# Fitting a nanobody to a ParB/Sulfiredoxin domain-containing protein

The site on this ParB/Sulfiredoxin domain-containing protein posed a mixed chemical problem. Acidic Glu44 and Glu75 called for hydrogen-bond donors or positive charge, while Leu74, Val98 and Ile102 offered hydrophobic surface interrupted by glutamines. All structures and outcomes here were computed, and none was measured in an assay.

Target sequence: MKVELVAIEWLRAHEETRPKKVRELAKITKKWGCYTKPLLVDRESGSILDGHHRHAVGHILNLVRLPVVLFDYLEDDSITVEPWPNCGLETLTKQDIVQMSISDELYPPKTSRHTTSWNSPPIAESLERLAKSND

Starting nanobody: QVQLVESGGGLVQAGGSLRLSCAASGYTDSIYAMGWFRQAPGKEREGVAAMRLSGGFTLYADSVKGRFTISRDKGKNTVYLQMDSLKPEDTATYYCAARSQGINFRYVDHWGQGTQVTVSS

Modelled complex:
């Protein structure tokens, strides 16, 4: 799995963020001057699997690209999804996630929980680089 | 280039059925996914159903789940929309759509001309 830079406008959220957490993360990210973790994203749909707050921060900081790792999500057994306890859903499938992400709706915060055996490498993608459409 | 041609529209009584077809021609090896949209008079065009041509993924609008089925002709780039238990609210122009990459139909690469479906009460 390799980290790629993708257009922020291509990414699709399926879950609401918490505004206070977004503001806090934006301040920290601006102070660091870089992203240190890639978002986990479905290749076919642009669905954000993990990193909704980092996605929202990218908009606040006027970034045009974000660092991601692309999964073949629907076919990749190494990543799984389930509902968080007490979110009001008994089941939650990968197809539900993809359908939500390409719709005009969002789940409430803390609805989906993704687990993967893949460990994200540390990165340092500068905000200067992420603010440009090309290298 | 890719051309999409819809057929099978018409007038039908409520509770009836229709089967729409969409035949793709031209540079069809580039097509990754196909789907159906509809537009009623005075309304925004909306997604109805879509599928990955290689299989393993379909989606439906909530308003048509259980009544409509998207399928394809294996070995050809033709998709079908089987519409059962039709309601007057299903009256619309139905458009075929195709994508060259991914399954997010907010981005459509090719549109058909549309076929009219009218459901009378």
């Amino acid at each position: 799995m390799k980290v790629e830079l993708v257009a922020i406008e291509w990414l699709r959220a399926h879950e609401e963020t918490r505004p206070k957490k977004v503001r806090e993360l934006a301040k920290i990210t601006k102070k660091w001057g870089c992203y240190t973790k890639p978002l986990l994203v479905d290749r076919e749909s642009g669905s954000i699997l993990d990193g909704h707050h980092r996605h929202a921060v990218g908009h606040i900081l006027n970034l045009v690209r974000l660092p991601v790792v692309l999964f073949d999500y629907l076919e990749d057994d190494s990543i799984t999804v389930e509902p968080w306890p007490n979110c009001g859903l008994e089941t939650l499938t990968k197809q539900d996630i993809v359908q939500m992400s390409i719709s005009d709706e969002l789940y409430p915060p803390k609805t989906s929980r993704h687990t993967t055996s893949w460990n994200s490498p540390p990165i340092a993608e500068s905000l200067e680089r992420l603010a440009k459409s090309n290298d | 280039q890719v051309q999409l041609v819809e057929s099978g529209g018409g007038l039908v009584q409520a509770g009836g059925s229709l089967r729409l077809s969409c035949a793709a021609s031209g540079y069809t090896d580039s097509i990754y996914a196909m789907g159906w949209f509809r537009q009623a008079p005075g309304k925004e065009r909306e997604g109805v159903a879509a599928m990955r041509l290689s299989g393993g993924f379909t989606l439906y609008a909530d308003s048509v789940k259980g009544r409509f089925t998207i399928s394809r002709d294996k070995g050809k780039n033709t998709v079908y929309l089987q519409m059962d238990s039709l309601k007057p609210e299903d009256t619309a122009t139905y458009y075929c759509a195709a994508r060259s990459q991914g399954i997010n139909f907010r981005y459509v690469d090719h549109w058909g001309q549309g076929t009219q479906v009218t459901v009378s009460s």

Numbering runs sequentially along each chain, without an antibody scheme. Initially, binder Tyr32, Arg52 and Ile103 converged on target Glu44, while binder Phe57 covered hydrophobic surface. Each round mutated the current lead, beginning with this nanobody.

## Round 1: Leu59Val, Asn104Trp, Arg106Asn

In CDR2, Leu59 rested on target Gln99. In CDR3, Asn104 touched target Ile102, while Arg106 hydrogen-bonded to the target backbone and paired with target Asp104. Computed binding fell sharply, leaving no reliable pose. Losing the salt bridge or adding tryptophan's bulk may have been responsible.

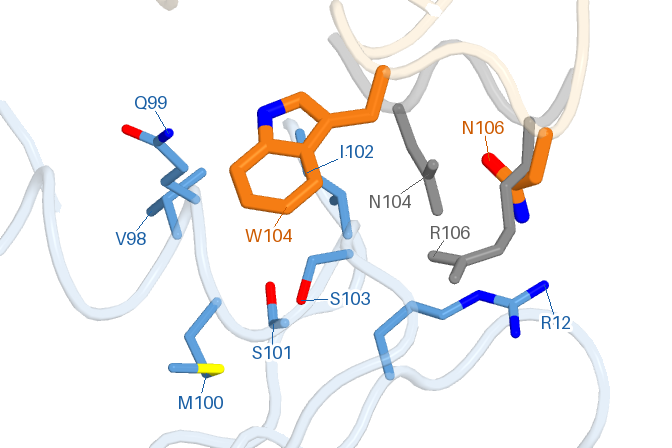
Asn104Trp and Arg106Asn near target Arg12 and Ile102, with old side chains gray, new ones orange and target residues blue. Only one of the repeated predictions is pictured each time, with dashes for its possible hydrogen bonds; the text counts only contacts that most of the models share.

## Round 2: Ile103Leu, Asn104Gly

Ile103 lay against target Glu44 and Ser45, bonding backbone to backbone with Glu44, and Asn104 met target Ile102. The predicted effect was strongly negative, and placement became uncertain. Glycine may have loosened the loop presenting that backbone bond.

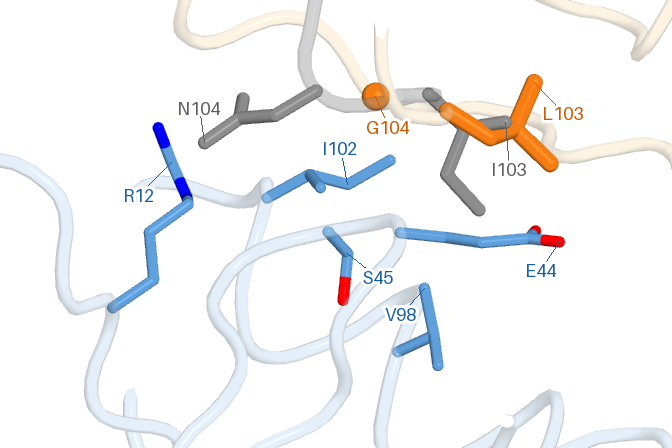
Ile103Leu and Asn104Gly beside target Glu44, Ser45 and Ile102.

## Round 3: Gly56Tyr, Ile103Ala

The backbone of CDR2's Gly56 hydrogen-bonded to target Gln95, and Ile103 covered target Glu44 and Ser45. This pair scored far below the lead, without a dependable pose. Tyrosine could have crowded CDR2, while alanine offered less packing surface.

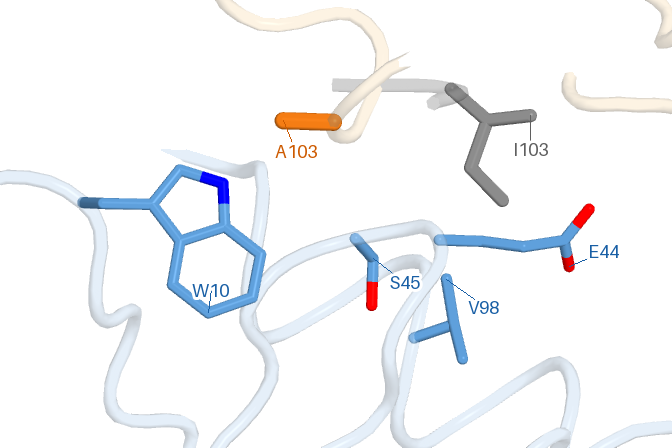
Ile103Ala near target Glu44 and Ser45.

## Round 4: Gly102Gln, Tyr107Ser

Both CDR3 residues were peripheral, Gly102 grazing target Glu44 and binder Tyr107 brushing target Glu9. The calculation heavily disfavored the variant and could not place it securely. Such faint contacts did not explain the loss, though loop shape might.

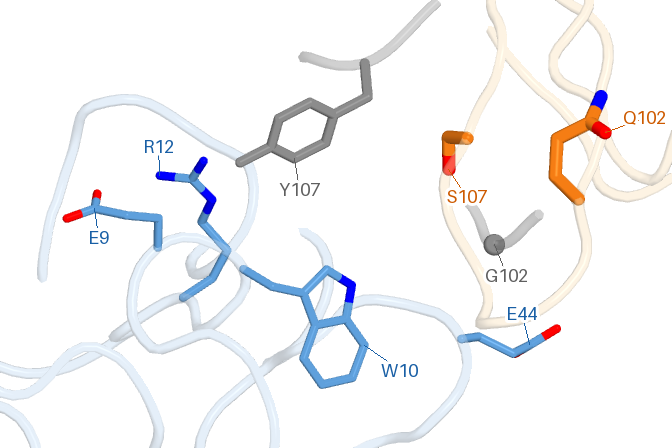
Gly102Gln and Tyr107Ser near target Glu9, Trp10 and Glu44.

## Round 5: Gln101Leu, Asn104Gly

Gln101 in CDR3 had no consistent partner, whereas Asn104 touched target Ile102. These mutations were expected to reduce affinity greatly, and no convincing pose emerged. Asn104Gly, shared with round 2, was the likelier cause but was never tested alone.

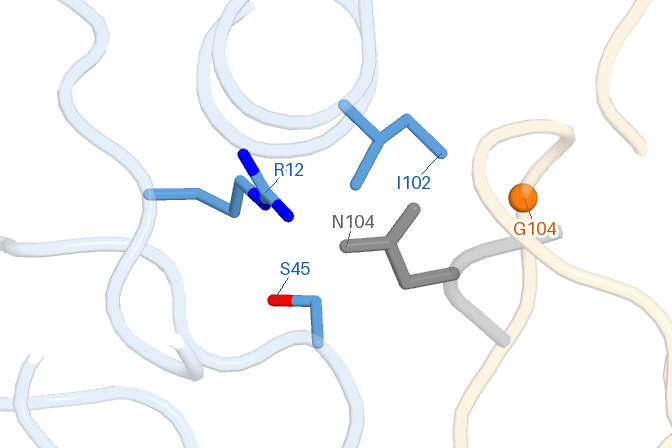
Asn104Gly near target Arg12, Ser45 and Ile102.

## Round 6: Tyr32Lys, Ile103Tyr, Arg106Phe

CDR1's Tyr32 and CDR3's Ile103 both hydrogen-bonded to and leaned on target Glu44, and Arg106 paired with target Asp104. Computed binding dropped steeply, with the complex poorly defined. Lysine's charge might have suited Glu44, but phenylalanine could not reproduce arginine's polar bonds.

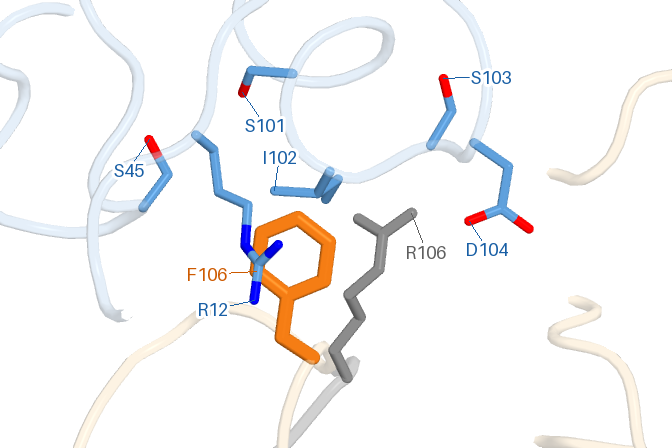
Arg106Phe near target Arg12, Ser103 and Asp104.

## Round 7: Gly56Leu, Phe57Lys, Tyr107Phe

Gly56 bonded to target Gln95, neighboring Phe57 covered target Leu74, Gln95 and Val98, and binder Tyr107 skimmed target Glu9. The variant scored far below the lead and had no trustworthy orientation. Putting a charge on the hydrophobic patch was plausibly costly.

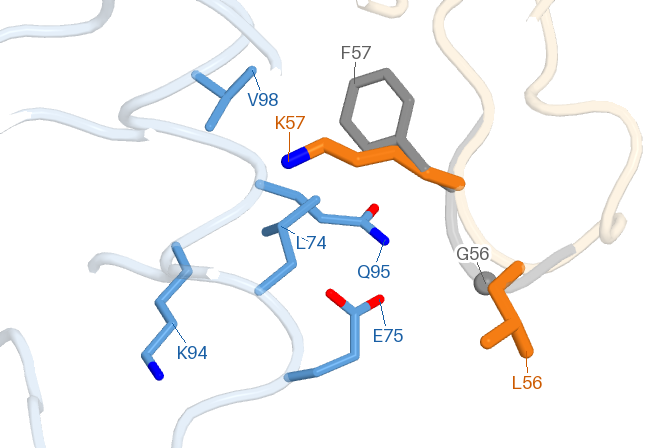
Phe57Lys and Gly56Leu near target Leu74, Gln95 and Val98.

## Round 8: Leu59Trp, Ile103Leu, Arg106Lys

Leu59 touched target Gln99, and Ile103 lay along target Glu44 and Ser45. Arg106 bonded to the backbone of target Ile102 and Ser103 and paired with target Asp104, close to like-charged target Arg12. The combination was expected to enhance affinity and became the current lead.

Trp59 spread across target Gln99, Ile102 and Ser103, hydrogen-bonding to the Gln99 backbone and to Ser103. Leu103 preserved isoleucine's contacts, further implicating glycine in round 2. Lys106 gave up arginine's bonds and settled against target Arg12.

Binder Phe57 extended to target Gln99 and Ile102, Thr58 replaced Tyr60 in bonding to Gln99, and Asn104 left Ile102. Broader CDR2 coverage may explain the gain, though no mutation was isolated.

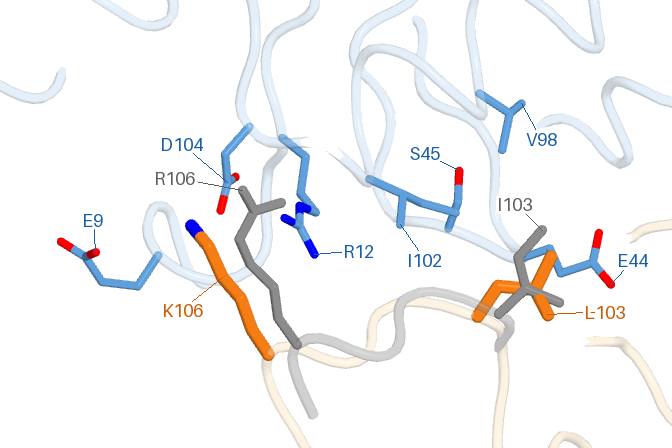
Ile103Leu and Arg106Lys near target Arg12, Glu44 and Ser45.

## Round 9: Tyr32Asn, Gly56Arg, Tyr107Asp

Tyr32 and Gly56 bonded to target Glu44 and Gln95, respectively. Binder Tyr107 now rested on target Trp10 and hydrogen-bonded to the Glu9 backbone. The predicted effect was severely negative, with no credible pose. Both aromatic contacts were probably lost, and aspartate may have repelled Glu9.

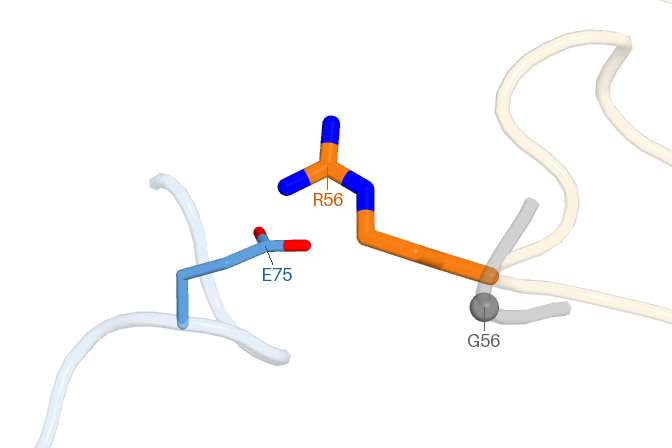
Gly56Arg near target Glu75.

## Round 10: Gly56Tyr, Phe57Ile

Gly56 bonded to target Gln95, while Phe57 spanned target Leu74, Gln95, Val98, Gln99 and Ile102. Computed binding went far down, and the binder's position was unresolved. Isoleucine may have lacked the ring's reach, or tyrosine may have crowded the loop.

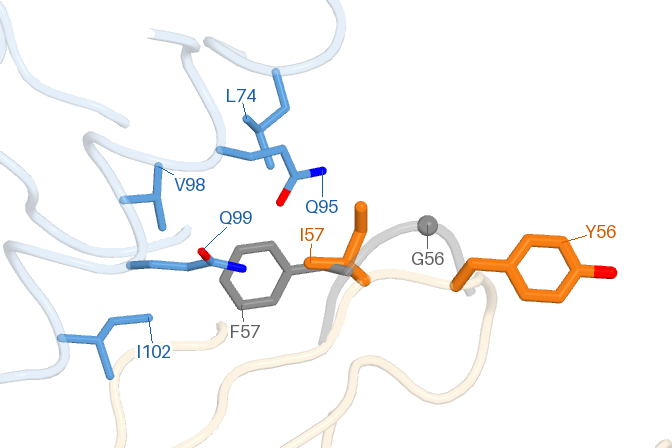
Phe57Ile and Gly56Tyr near target Leu74, Gln95 and Val98.

## Round 11: Phe57Tyr, Lys106Gln

Phe57 occupied the hydrophobic patch, and Lys106 lay against target Arg12. Although modest chemically, the changes were strongly disfavored by the calculation, which found no firm pose. Burying a hydroxyl may have hurt, and removing the charge beside Arg12 brought no rescue.

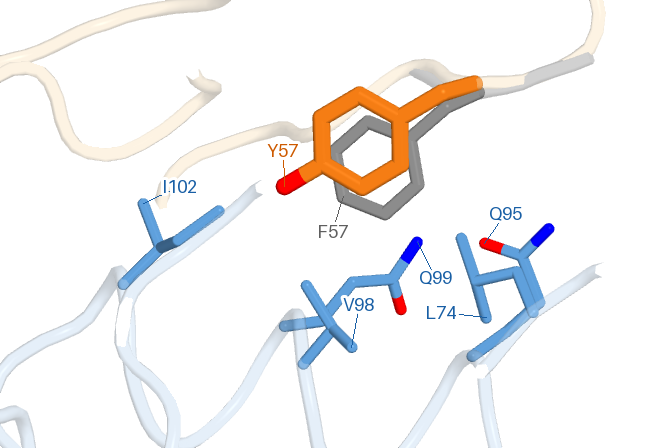
Phe57Tyr near target Leu74, Val98 and Ile102.

## Round 12: Gly56Ser, Trp59Ser

Gly56 made its backbone bond to target Gln95, and Trp59 covered target Gln99, Ile102 and Ser103. The variant scored far above the lead and replaced it, retaining Leu103 and Lys106.

Ser56 had no lasting contact, while Ser59 touched and hydrogen-bonded to target Gln99. Binder Phe57 and Thr58 lost their Gln99 contacts, but the framework engaged, with Phe37 meeting target Ile102 and the Gly47 backbone bonding to target Ser103. Binder Glu46 replaced Asp62 near like-charged target Glu105.

Removing tryptophan's bulk may have let the nanobody reseat, although the two serines were not tested separately.

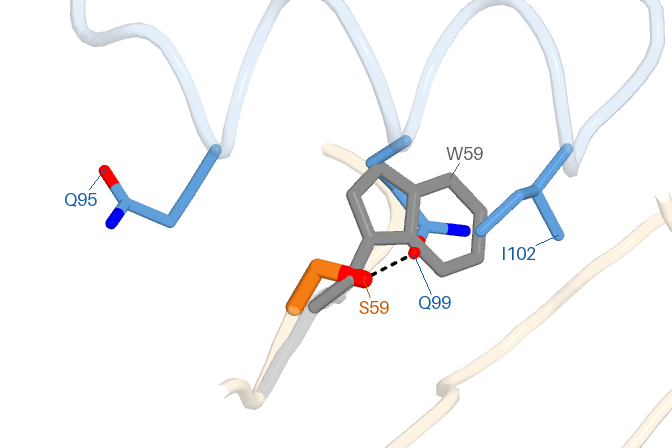
Trp59Ser near target Gln95, Gln99 and Ile102.

## Round 13: Tyr32Met, Arg52His, Tyr107Leu

Tyr32 bonded to target Glu44, CDR2's Arg52 formed salt bridges with target Glu44 and Glu75, and binder Tyr107 engaged target Glu9 and Trp10. A large reduction in affinity was expected, and no pose was well supported. Shorter, mostly neutral histidine probably could not bridge the acids, and both tyrosine hydroxyls were gone.

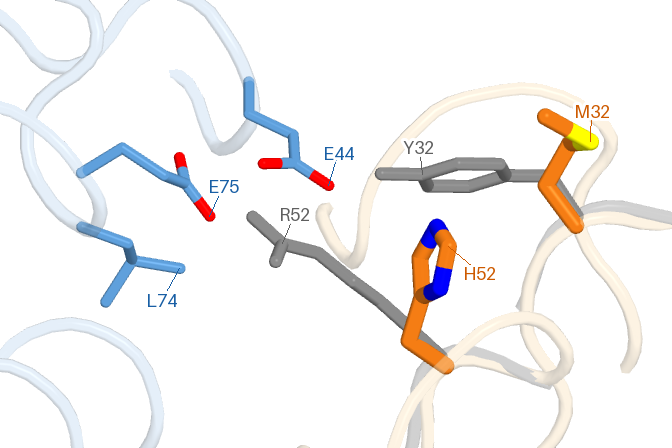
Arg52His and Tyr32Met near target Glu44 and Glu75.

## Round 14: Arg52Tyr, Leu103Gly, Phe105Thr

Arg52 paired with both target acids, Leu103 lined target Glu44 and Ser45, and CDR3's Phe105 pressed against target Ile102. Computed binding plunged, leaving the arrangement uncertain. Removing charge pairing and hydrophobic surface together offered several possible causes.

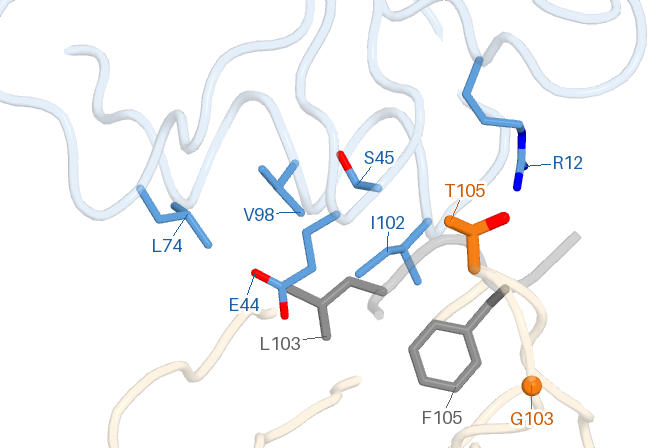
Phe105Thr and Leu103Gly near target Glu44, Ser45 and Ile102.

## Round 15: Ala50Val, Asn104Asp

Ala50 in CDR2 lightly touched target Gln99 and Ile102. Asn104 now lay against target Arg12 and Ser45, hydrogen-bonding to Arg12 and the backbones of Trp10, Glu44 and Ser45. The predicted effect was strongly negative, without a reliable complex. Aspartate could have paired with Arg12 but lacked the amide donor for backbone carbonyls, and valine may have crowded the interface.

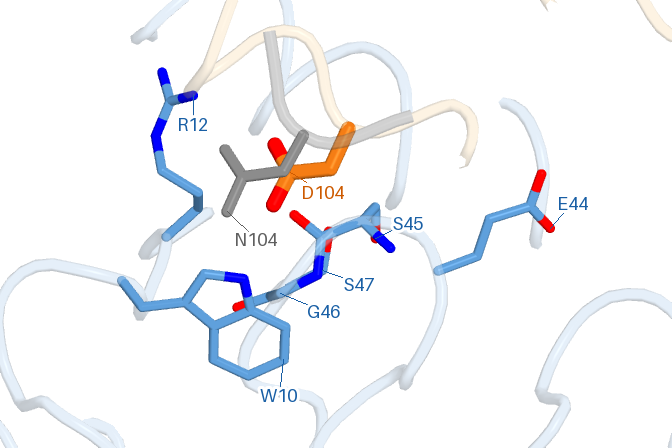
Asn104Asp near target Trp10, Arg12 and Ser45.

## The final design and what the target wants

The round 12 design was best overall, carrying Gly56Ser, Leu59Ser, Ile103Leu and Arg106Lys. Its predicted binding far exceeded the start's, with moderate confidence in the interface.

Final nanobody: QVQLVESGGGLVQAGGSLRLSCAASGYTDSIYAMGWFRQAPGKEREGVAAMRLSGSFTSYADSVKGRFTISRDKGKNTVYLQMDSLKPEDTATYYCAARSQGLNFKYVDHWGQGTQVTVSS

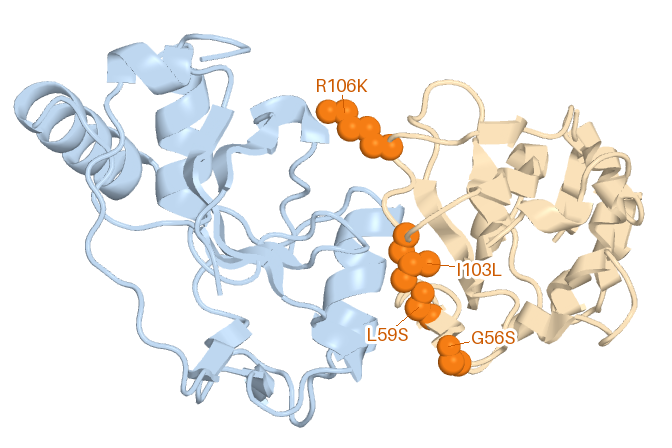
The final complex, with the target pale blue, the binder pale orange and side chains differing from the start as orange spheres.

Because mutations always came in groups, preferences at single positions remain inferences. The predictions favored surrounding target Glu44 with binder Tyr32's hydroxyl, Arg52's charge, which also reached target Glu75, and the backbone of an aliphatic residue at 103. They favored phenylalanines on the hydrophobic surface, with binder Phe57 over target Leu74 and Val98, and binder Phe37 and Phe105 against target Ile102.

In CDR3, the favored pattern was an amide at 104 for the target's backbone and Arg12, a positive residue at 106, and tyrosine at 107 against target Trp10. In the final model, Lys106 paired with target Glu9, and framework Lys65 with target Asp96. Small polar residues at binder positions 56 and 59 accompanied the largest predicted gain.

The calculations argued against bulk at binder position 56, glycine at 103 or 104, and replacing Tyr32, Arg52, Phe57, Asn104 or Tyr107, even conservatively where that was tried.